Designing a minibinder against ClpS

The target is the ATP-dependent Clp protease adapter protein ClpS from a Deltaproteobacteria bacterium.

Target sequence: MQMASGGKKDNNRRDGERKEGIGVLEREKVNTKRPKLYRVILHNDDYTTQEFVTHVLVLFFHKSPTEAAHLMLQAHMTGIATIGVYTKDIAESKVNKVMDYARENEHPLLLSMEPDE

Starting binder sequence: GLPPLTPAEEEILEAVMRAMHDIFVERYGLEPLSEEEIEELFQYMLRIMREARRRGRRMDYFDAFMAALREFRAAR

Predicted complex (target, then binder):
Amino acid sequence: MQMASGGKKDNNRRDGERKEGIGVLEREKVNTKRPKLYRVILHNDDYTTQEFVTHVLVLFFHKSPTEAAHLMLQAHMTGIATIGVYTKDIAESKVNKVMDYARENEHPLLLSMEPDE
Amino acid sequence: GLPPLTPAEEEILEAVMRAMHDIFVERYGLEPLSEEEIEELFQYMLRIMREARRRGRRMDYFDAFMAALREFRAAR
Repeated sequence: MQMASGGKKDNNRRDGERKEGIGVLEREKVNTKRPKLYRVILHNDDYTTQEFVTHVLVLFFHKSPTEAAHLMLQAHMTGIATIGVYTKDIAESKVNKVMDYARENEHPLLLSMEPDE
Repeated sequence: GLPPLTPAEEEILEAVMRAMHDIFVERYGLEPLSEEEIEELFQYMLRIMREARRRGRRMDYFDAFMAALREFRAAR
């Protein structure tokens, strides 16, 4: 009873598919910078009506009537008020949209934005 | 005349009046009003704003508050 079973290990694996460079699979390095936030600033002026300011704060910034009243009065009394804090793209969009709306309604309302530091 | 105040505009007007009351109490020595008195003051302010709009005038909220407060105090 002779059994000869010689299995020489053979490389039976074909060349696999070549993968693209690991750039796609490489995890984006963790960016040590967090997204910057910007505060949107309401500026008082002698020509934009208090009614229009409160309307804008409710309509575009989703403030409650109470919040809008306090922001409007703060700007009236001290010259400025911070409306809110947003990412850069959102702050730019809101500032531009609101100032365009103000011009359409013949108000010289000024909003600005600056880094929230 | 200007269009009448809408209900939404009246809600905002009341919020402004209440904020001004708080500021006058804190900074200008106004004696705090009761809720009933605040509601009465609001009715003065609302009437003043409505009359101004009927005459085509857009009255500053601060001026309307001061006029309302003057009438409220004179009635006492």

All structures and binding effects described here were inferred by computation rather than observed.

Design 1. Y61L replaced a tyrosine in the binder's third helix that lay against target Q50, E51 and M72 and made a backbone hydrogen bond to Q50. With Y61L, the predicted association with the target deteriorated, and the starting design remained the baseline. No reliable pose emerged. Leucine, shorter and branched, may have fitted this surface poorly.

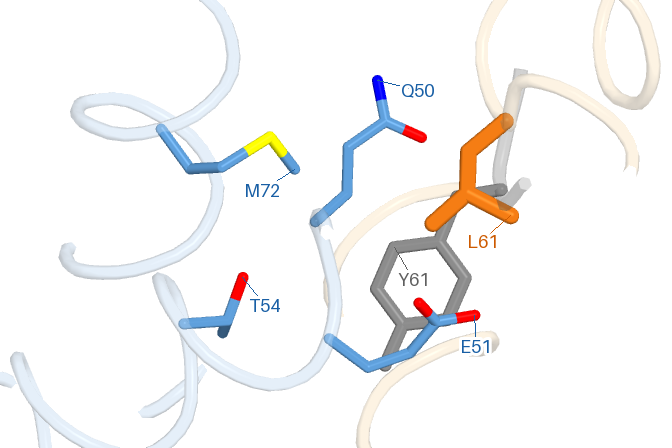
Y61L with target Q50, E51, T54 and M72 (old side chain gray, new one orange, target residues blue). Here and below, any dashes link polar atoms that lie close in one sampled model; only those that persist from model to model count as bonds in the text.

Design 2. E11A+A15E+Y61F+R73M changed two first-helix residues resting on target P65, the same tyrosine, and an arginine with no stable target contact. Per the model, the set probably impaired recognition of the target. The binder's placement was uncertain. A charge at position 15 may not have suited the nonpolar proline, but no single replacement could be blamed.

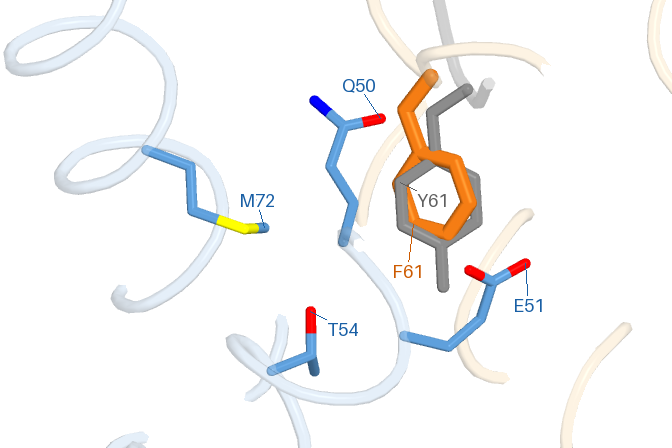
Y61F with target Q50, E51, T54 and M72.

Design 3. A15Y+M20G+R58K+D60A altered binder contacts with target P65 and L73, along with two loop interactions: R58's salt bridge to target E51 and D60's hydrogen bond to target Q50. If these replacements were made, the binder was expected to bind much worse. The model settled on no clear pose. Glycine removes a nonpolar side chain and tends to destabilize helices, so M20G was one plausible contributor.

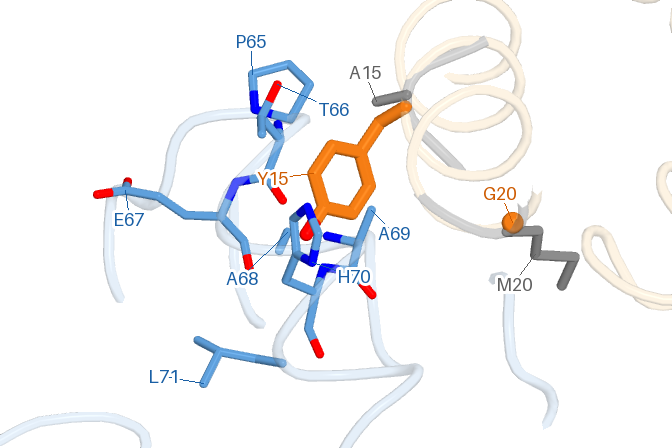
A15Y+M20G, overlaid on the baseline pose, with target residues P65 through L71.

Design 4. E11A+V16R+I23A+Y61F changed binder E11 and Y61 again, together with V16, which touched target A69 and M72, and I23, which touched target L73 and M77. The sequence containing them was predicted to bind far more loosely and had no dependable pose. Adding a charge and trimming a side chain along the first helix's nonpolar face could both have been costly.

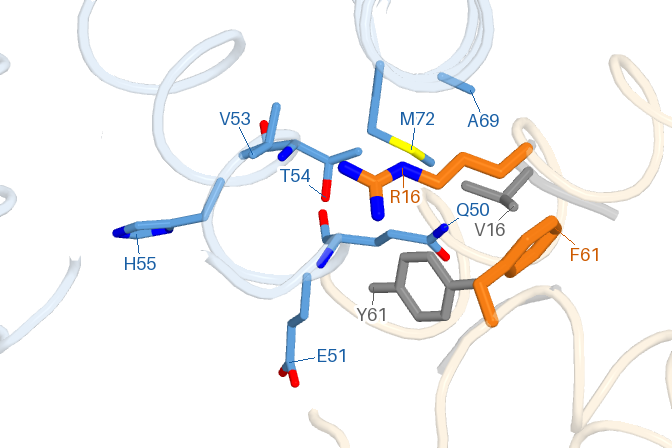
Y61F+V16R, overlaid on the baseline pose, near target Q50, E51, T54, A69 and M72.

Design 5. D60P replaced the binder loop aspartate that hydrogen-bonded to target Q50. Predicted affinity stayed about level with the baseline, and the replacement was not kept. Proline only grazed Q50, which suggested that the hydrogen bond was dispensable here or that a stiffer loop made up for it.

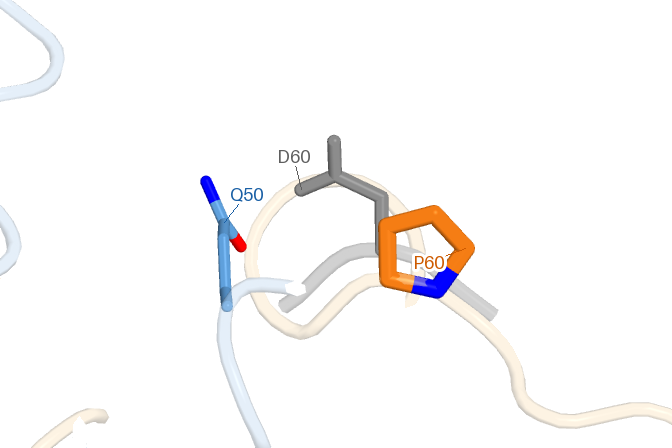
D60P with target Q50.

Design 6. E9S+I12F+A15E+Y61D removed a binder glutamate near the like-charged target E51, enlarged two residues touching target P65, and put an acid in place of the tyrosine. With this set, the modelled association deteriorated sharply, leaving no trustworthy pose. Any relief of repulsion at position 9 may have been outweighed by a new negative charge at 61, also near target E51, or by crowding around P65.

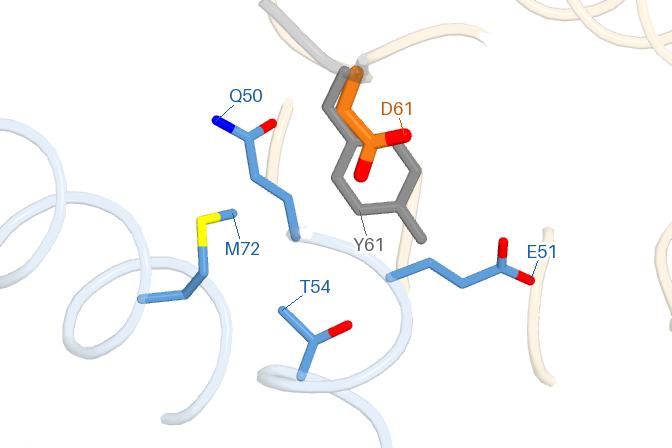
Y61D, overlaid on the baseline pose, with target Q50, E51, T54 and M72.

Design 7. Y61M put methionine in place of the binder tyrosine lying on target Q50, E51 and M72. Per the model, it probably enhanced recognition, and this design became the baseline. M61 lost the M72 contact but kept the others, including the backbone hydrogen bond. Binder V16 gained contact with target L73, binder A19 reached target A69, and binder D22 hydrogen-bonded to target H70. Binder E9 no longer sat near target E51, while binder F62 lost its backbone hydrogen bond to target Q50. An unbranched, flexible chain perhaps let the binder settle in a way that leucine had not.

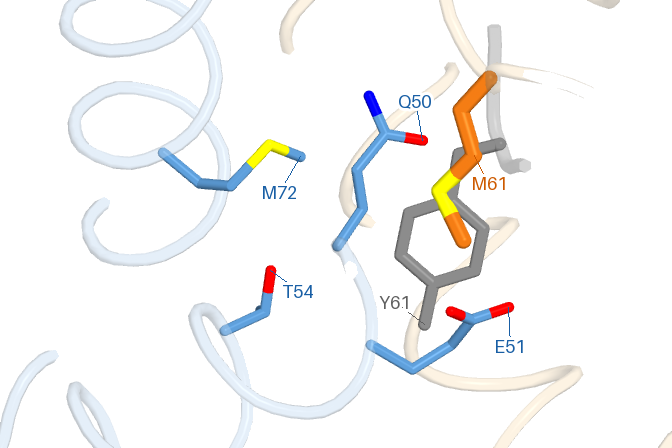
Y61M with target Q50, E51, T54 and M72.

Design 8. A19F+R53L+D60E+F62M changed binder A19, against target A69 and H70; second-helix R53, salt-bridged to target E51; D60, now hydrogen-bonded to target Q50 and H76; and F62, which brushed target H76 and M77. If these were made, the binder was predicted to bind much worse. No convincing pose was found. The lost salt bridge and a bulky ring in alanine's space were both possible causes.

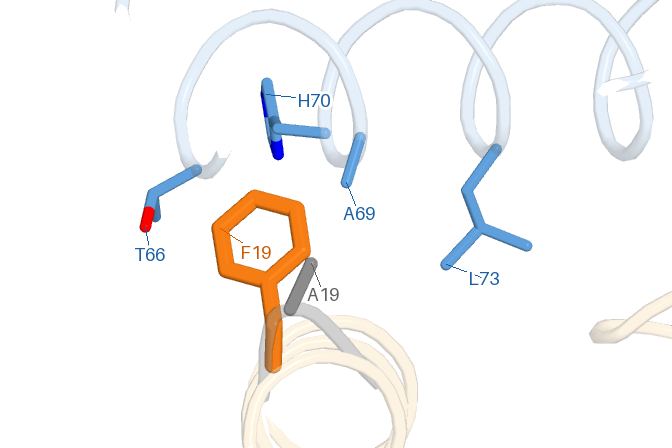
A19F with target T66, A69, H70 and L73.

Design 9. A15K+D22G+R58E+F62V replaced binder residues touching target P65, H70, T49 and E51, and (lightly) H76 and M77, respectively. The sequence containing them bound far more loosely in the model, which could not place it reliably. R58E swapped a salt-bridge partner of target E51 for a like charge, a likely penalty, though it was not tested alone.

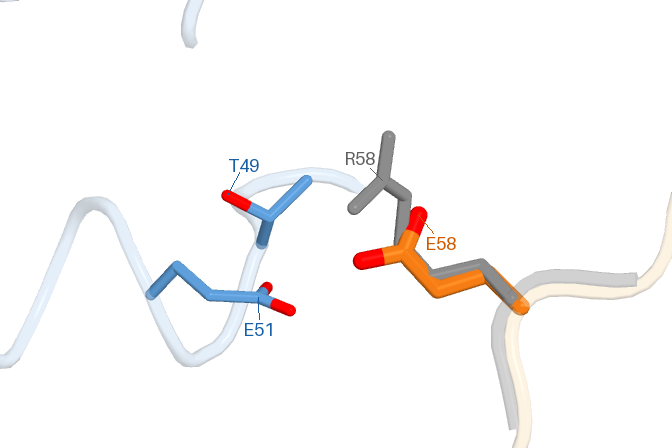
R58E, overlaid on the baseline pose, with target T49 and E51.

Design 10. M20L replaced the first-helix methionine that rested on target L73. Against the baseline, it raised predicted affinity greatly and was carried forward. L20 touched the same residue, so the contacts alone did not explain the gain. Leucine is less flexible than methionine and may have fitted this nonpolar spot with less loss of freedom.

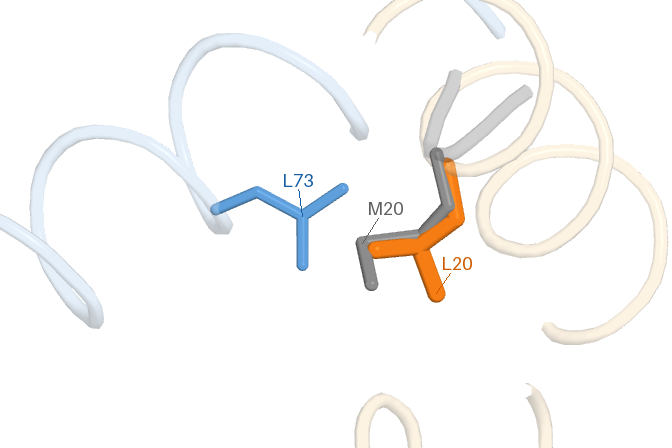
M20L with target L73.

Design 11. V16Q replaced the binder valine that now lay against target A69, M72 and L73. With V16Q, the computed association deteriorated severely, and the pose became uncertain. A longer, polar side chain probably fitted badly among nonpolar neighbors that offered its amide few hydrogen-bond partners.

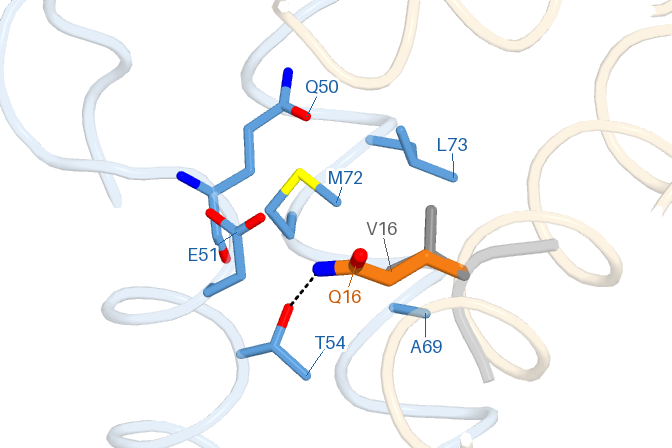
V16Q with target Q50, E51, T54, A69, M72 and L73.

Design 12. R53Q replaced the binder's second-helix arginine, which formed a salt bridge with target E51. Per the model, it probably impaired recognition severely, and no firm pose remained. Glutamine is shorter and neutral, so the result suggested that this charge pair mattered even with binder R58 still available to E51.

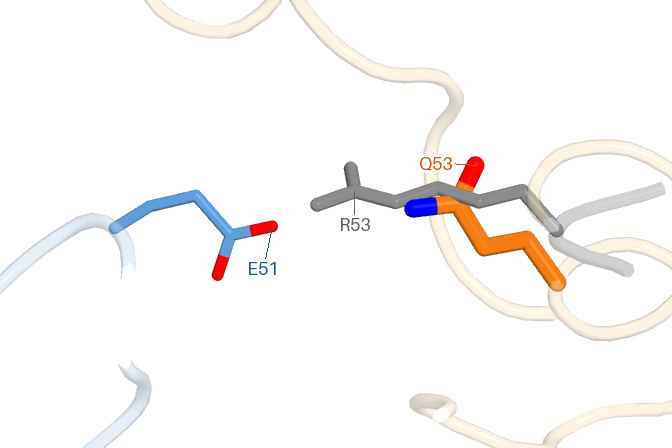
R53Q with target E51.

Design 13. M59L changed a binder loop residue that only skimmed target Q50. If M59L was made, the binder was expected to bind better, and this design became the baseline. L59 was just as peripheral, leaving the improvement unexplained by target contacts.

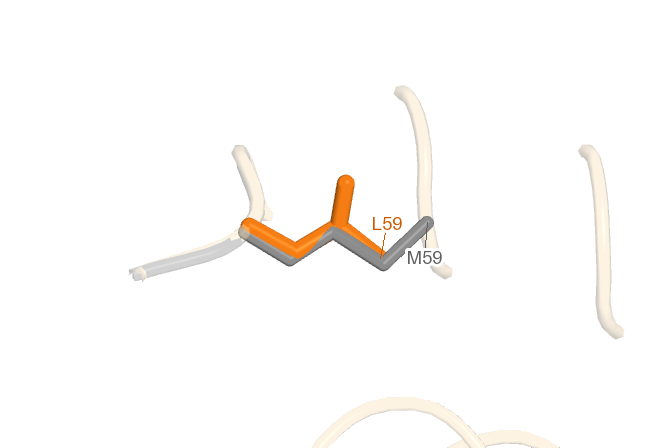
M59L, with no target residue close enough to be drawn.

Design 14. L5F+M17A+M49L+M61Y changed three binder residues without stable target contacts and restored the tyrosine at 61, where methionine had touched target Q50 and E51. The sequence containing them was predicted to bind more tightly, and all four were carried forward. Positions 5, 17 and 49 stayed clear of the target. Y61 kept the backbone hydrogen bond and lay on target Q50 and M72 rather than E51. Binder R27 reached target M77, binder E11 met target P65, and binder E9 was again near target E51. Binder I12, V16 and A19 lost contact with target E51, L73 and A69, respectively. Altered packing within the binder may have helped, but the gain could not be assigned to any one replacement.

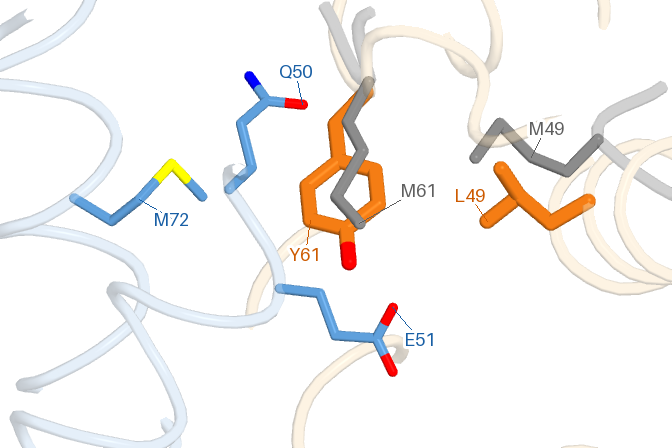
M61Y+M49L with target Q50, E51 and M72.

Design 15. V16F replaced the binder valine, by then resting on target A69. Relative to the baseline, it lowered predicted affinity greatly. F16 touched target A69 and M72, binder Y28 reached target M77, and binder Y61 gained packing and a hydrogen bond with target E51, which binder E9 no longer approached. However, binder I23 and R27 both lost target M77. The ring may have shifted the first helix. Together with V16Q, this suggested that position 16 needed to be compact as well as nonpolar.

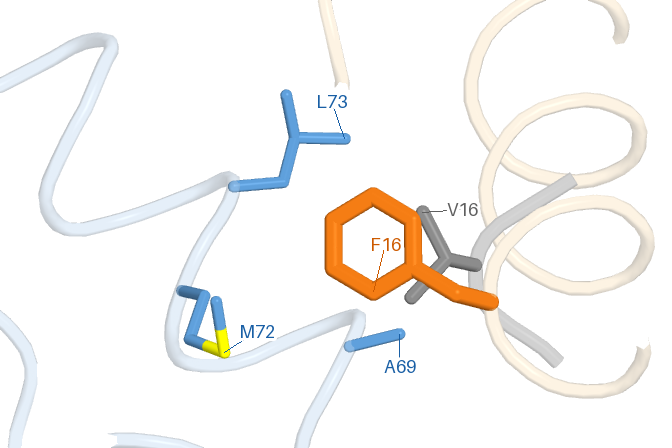
V16F with target A69, M72 and L73.

Design 16. E11D+R27K+R58L+D60S changed binder residues touching target P65 and M77, plus the loop residues that engaged target T49, E51, Q50 and H76. With this set, the predicted association deteriorated sharply, and no credible pose was obtained. Losing R58's salt bridge to target E51 was a plausible cause, although the other replacements could have contributed.

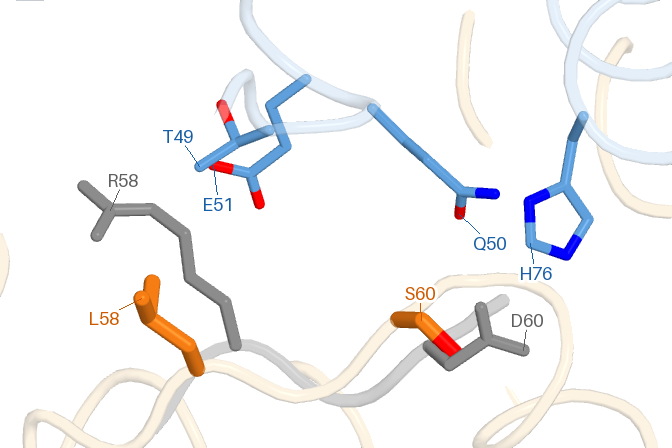
D60S+R58L with target T49, Q50, E51 and H76.

Design 14 was the best overall, predicted to bind far better than the start and with a confidently modelled interface. It differed from the start by L5F+M17A+M20L+M49L+M59L.

Final binder sequence: GLPPFTPAEEEILEAVARALHDIFVERYGLEPLSEEEIEELFQYMLRILREARRRGRRLDYFDAFMAALREFRAAR

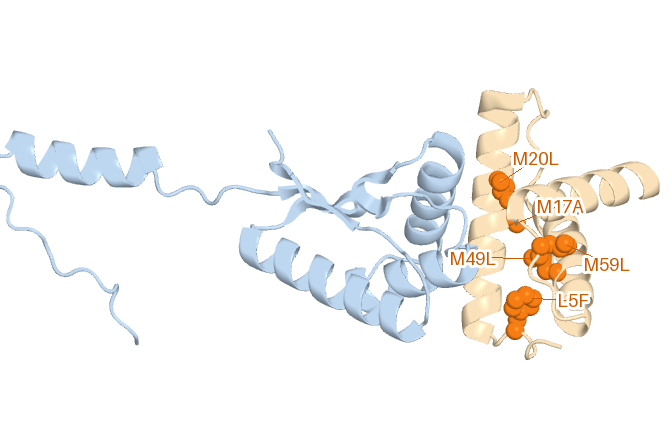
The final complex, with the target pale blue, the binder pale orange and side chains that differ from the start shown as orange spheres.

The predictions favored a binder whose first helix laid mostly nonpolar side chains along target P65, A69, H70, L73 and M77. Compact valine suited binder position 16, leucine was preferred to methionine at 20, and I23 covered target L73 and M77. Alanine remained at binder 15 and 19, where larger residues fared poorly, though only in combinations.

At the polar patch, the predictions favored positive charge facing target E51, most clearly from binder R53 and probably from R58 too. Binder position 61 accepted tyrosine or methionine, each with a backbone hydrogen bond to target Q50. Binder position 60 tolerated proline in the starting design, and leucine was favored at 59. The changes to avoid were polar or bulky residues at binder 16, leucine at 61 and loss of the arginine at 53, and probably also new acids near target E51.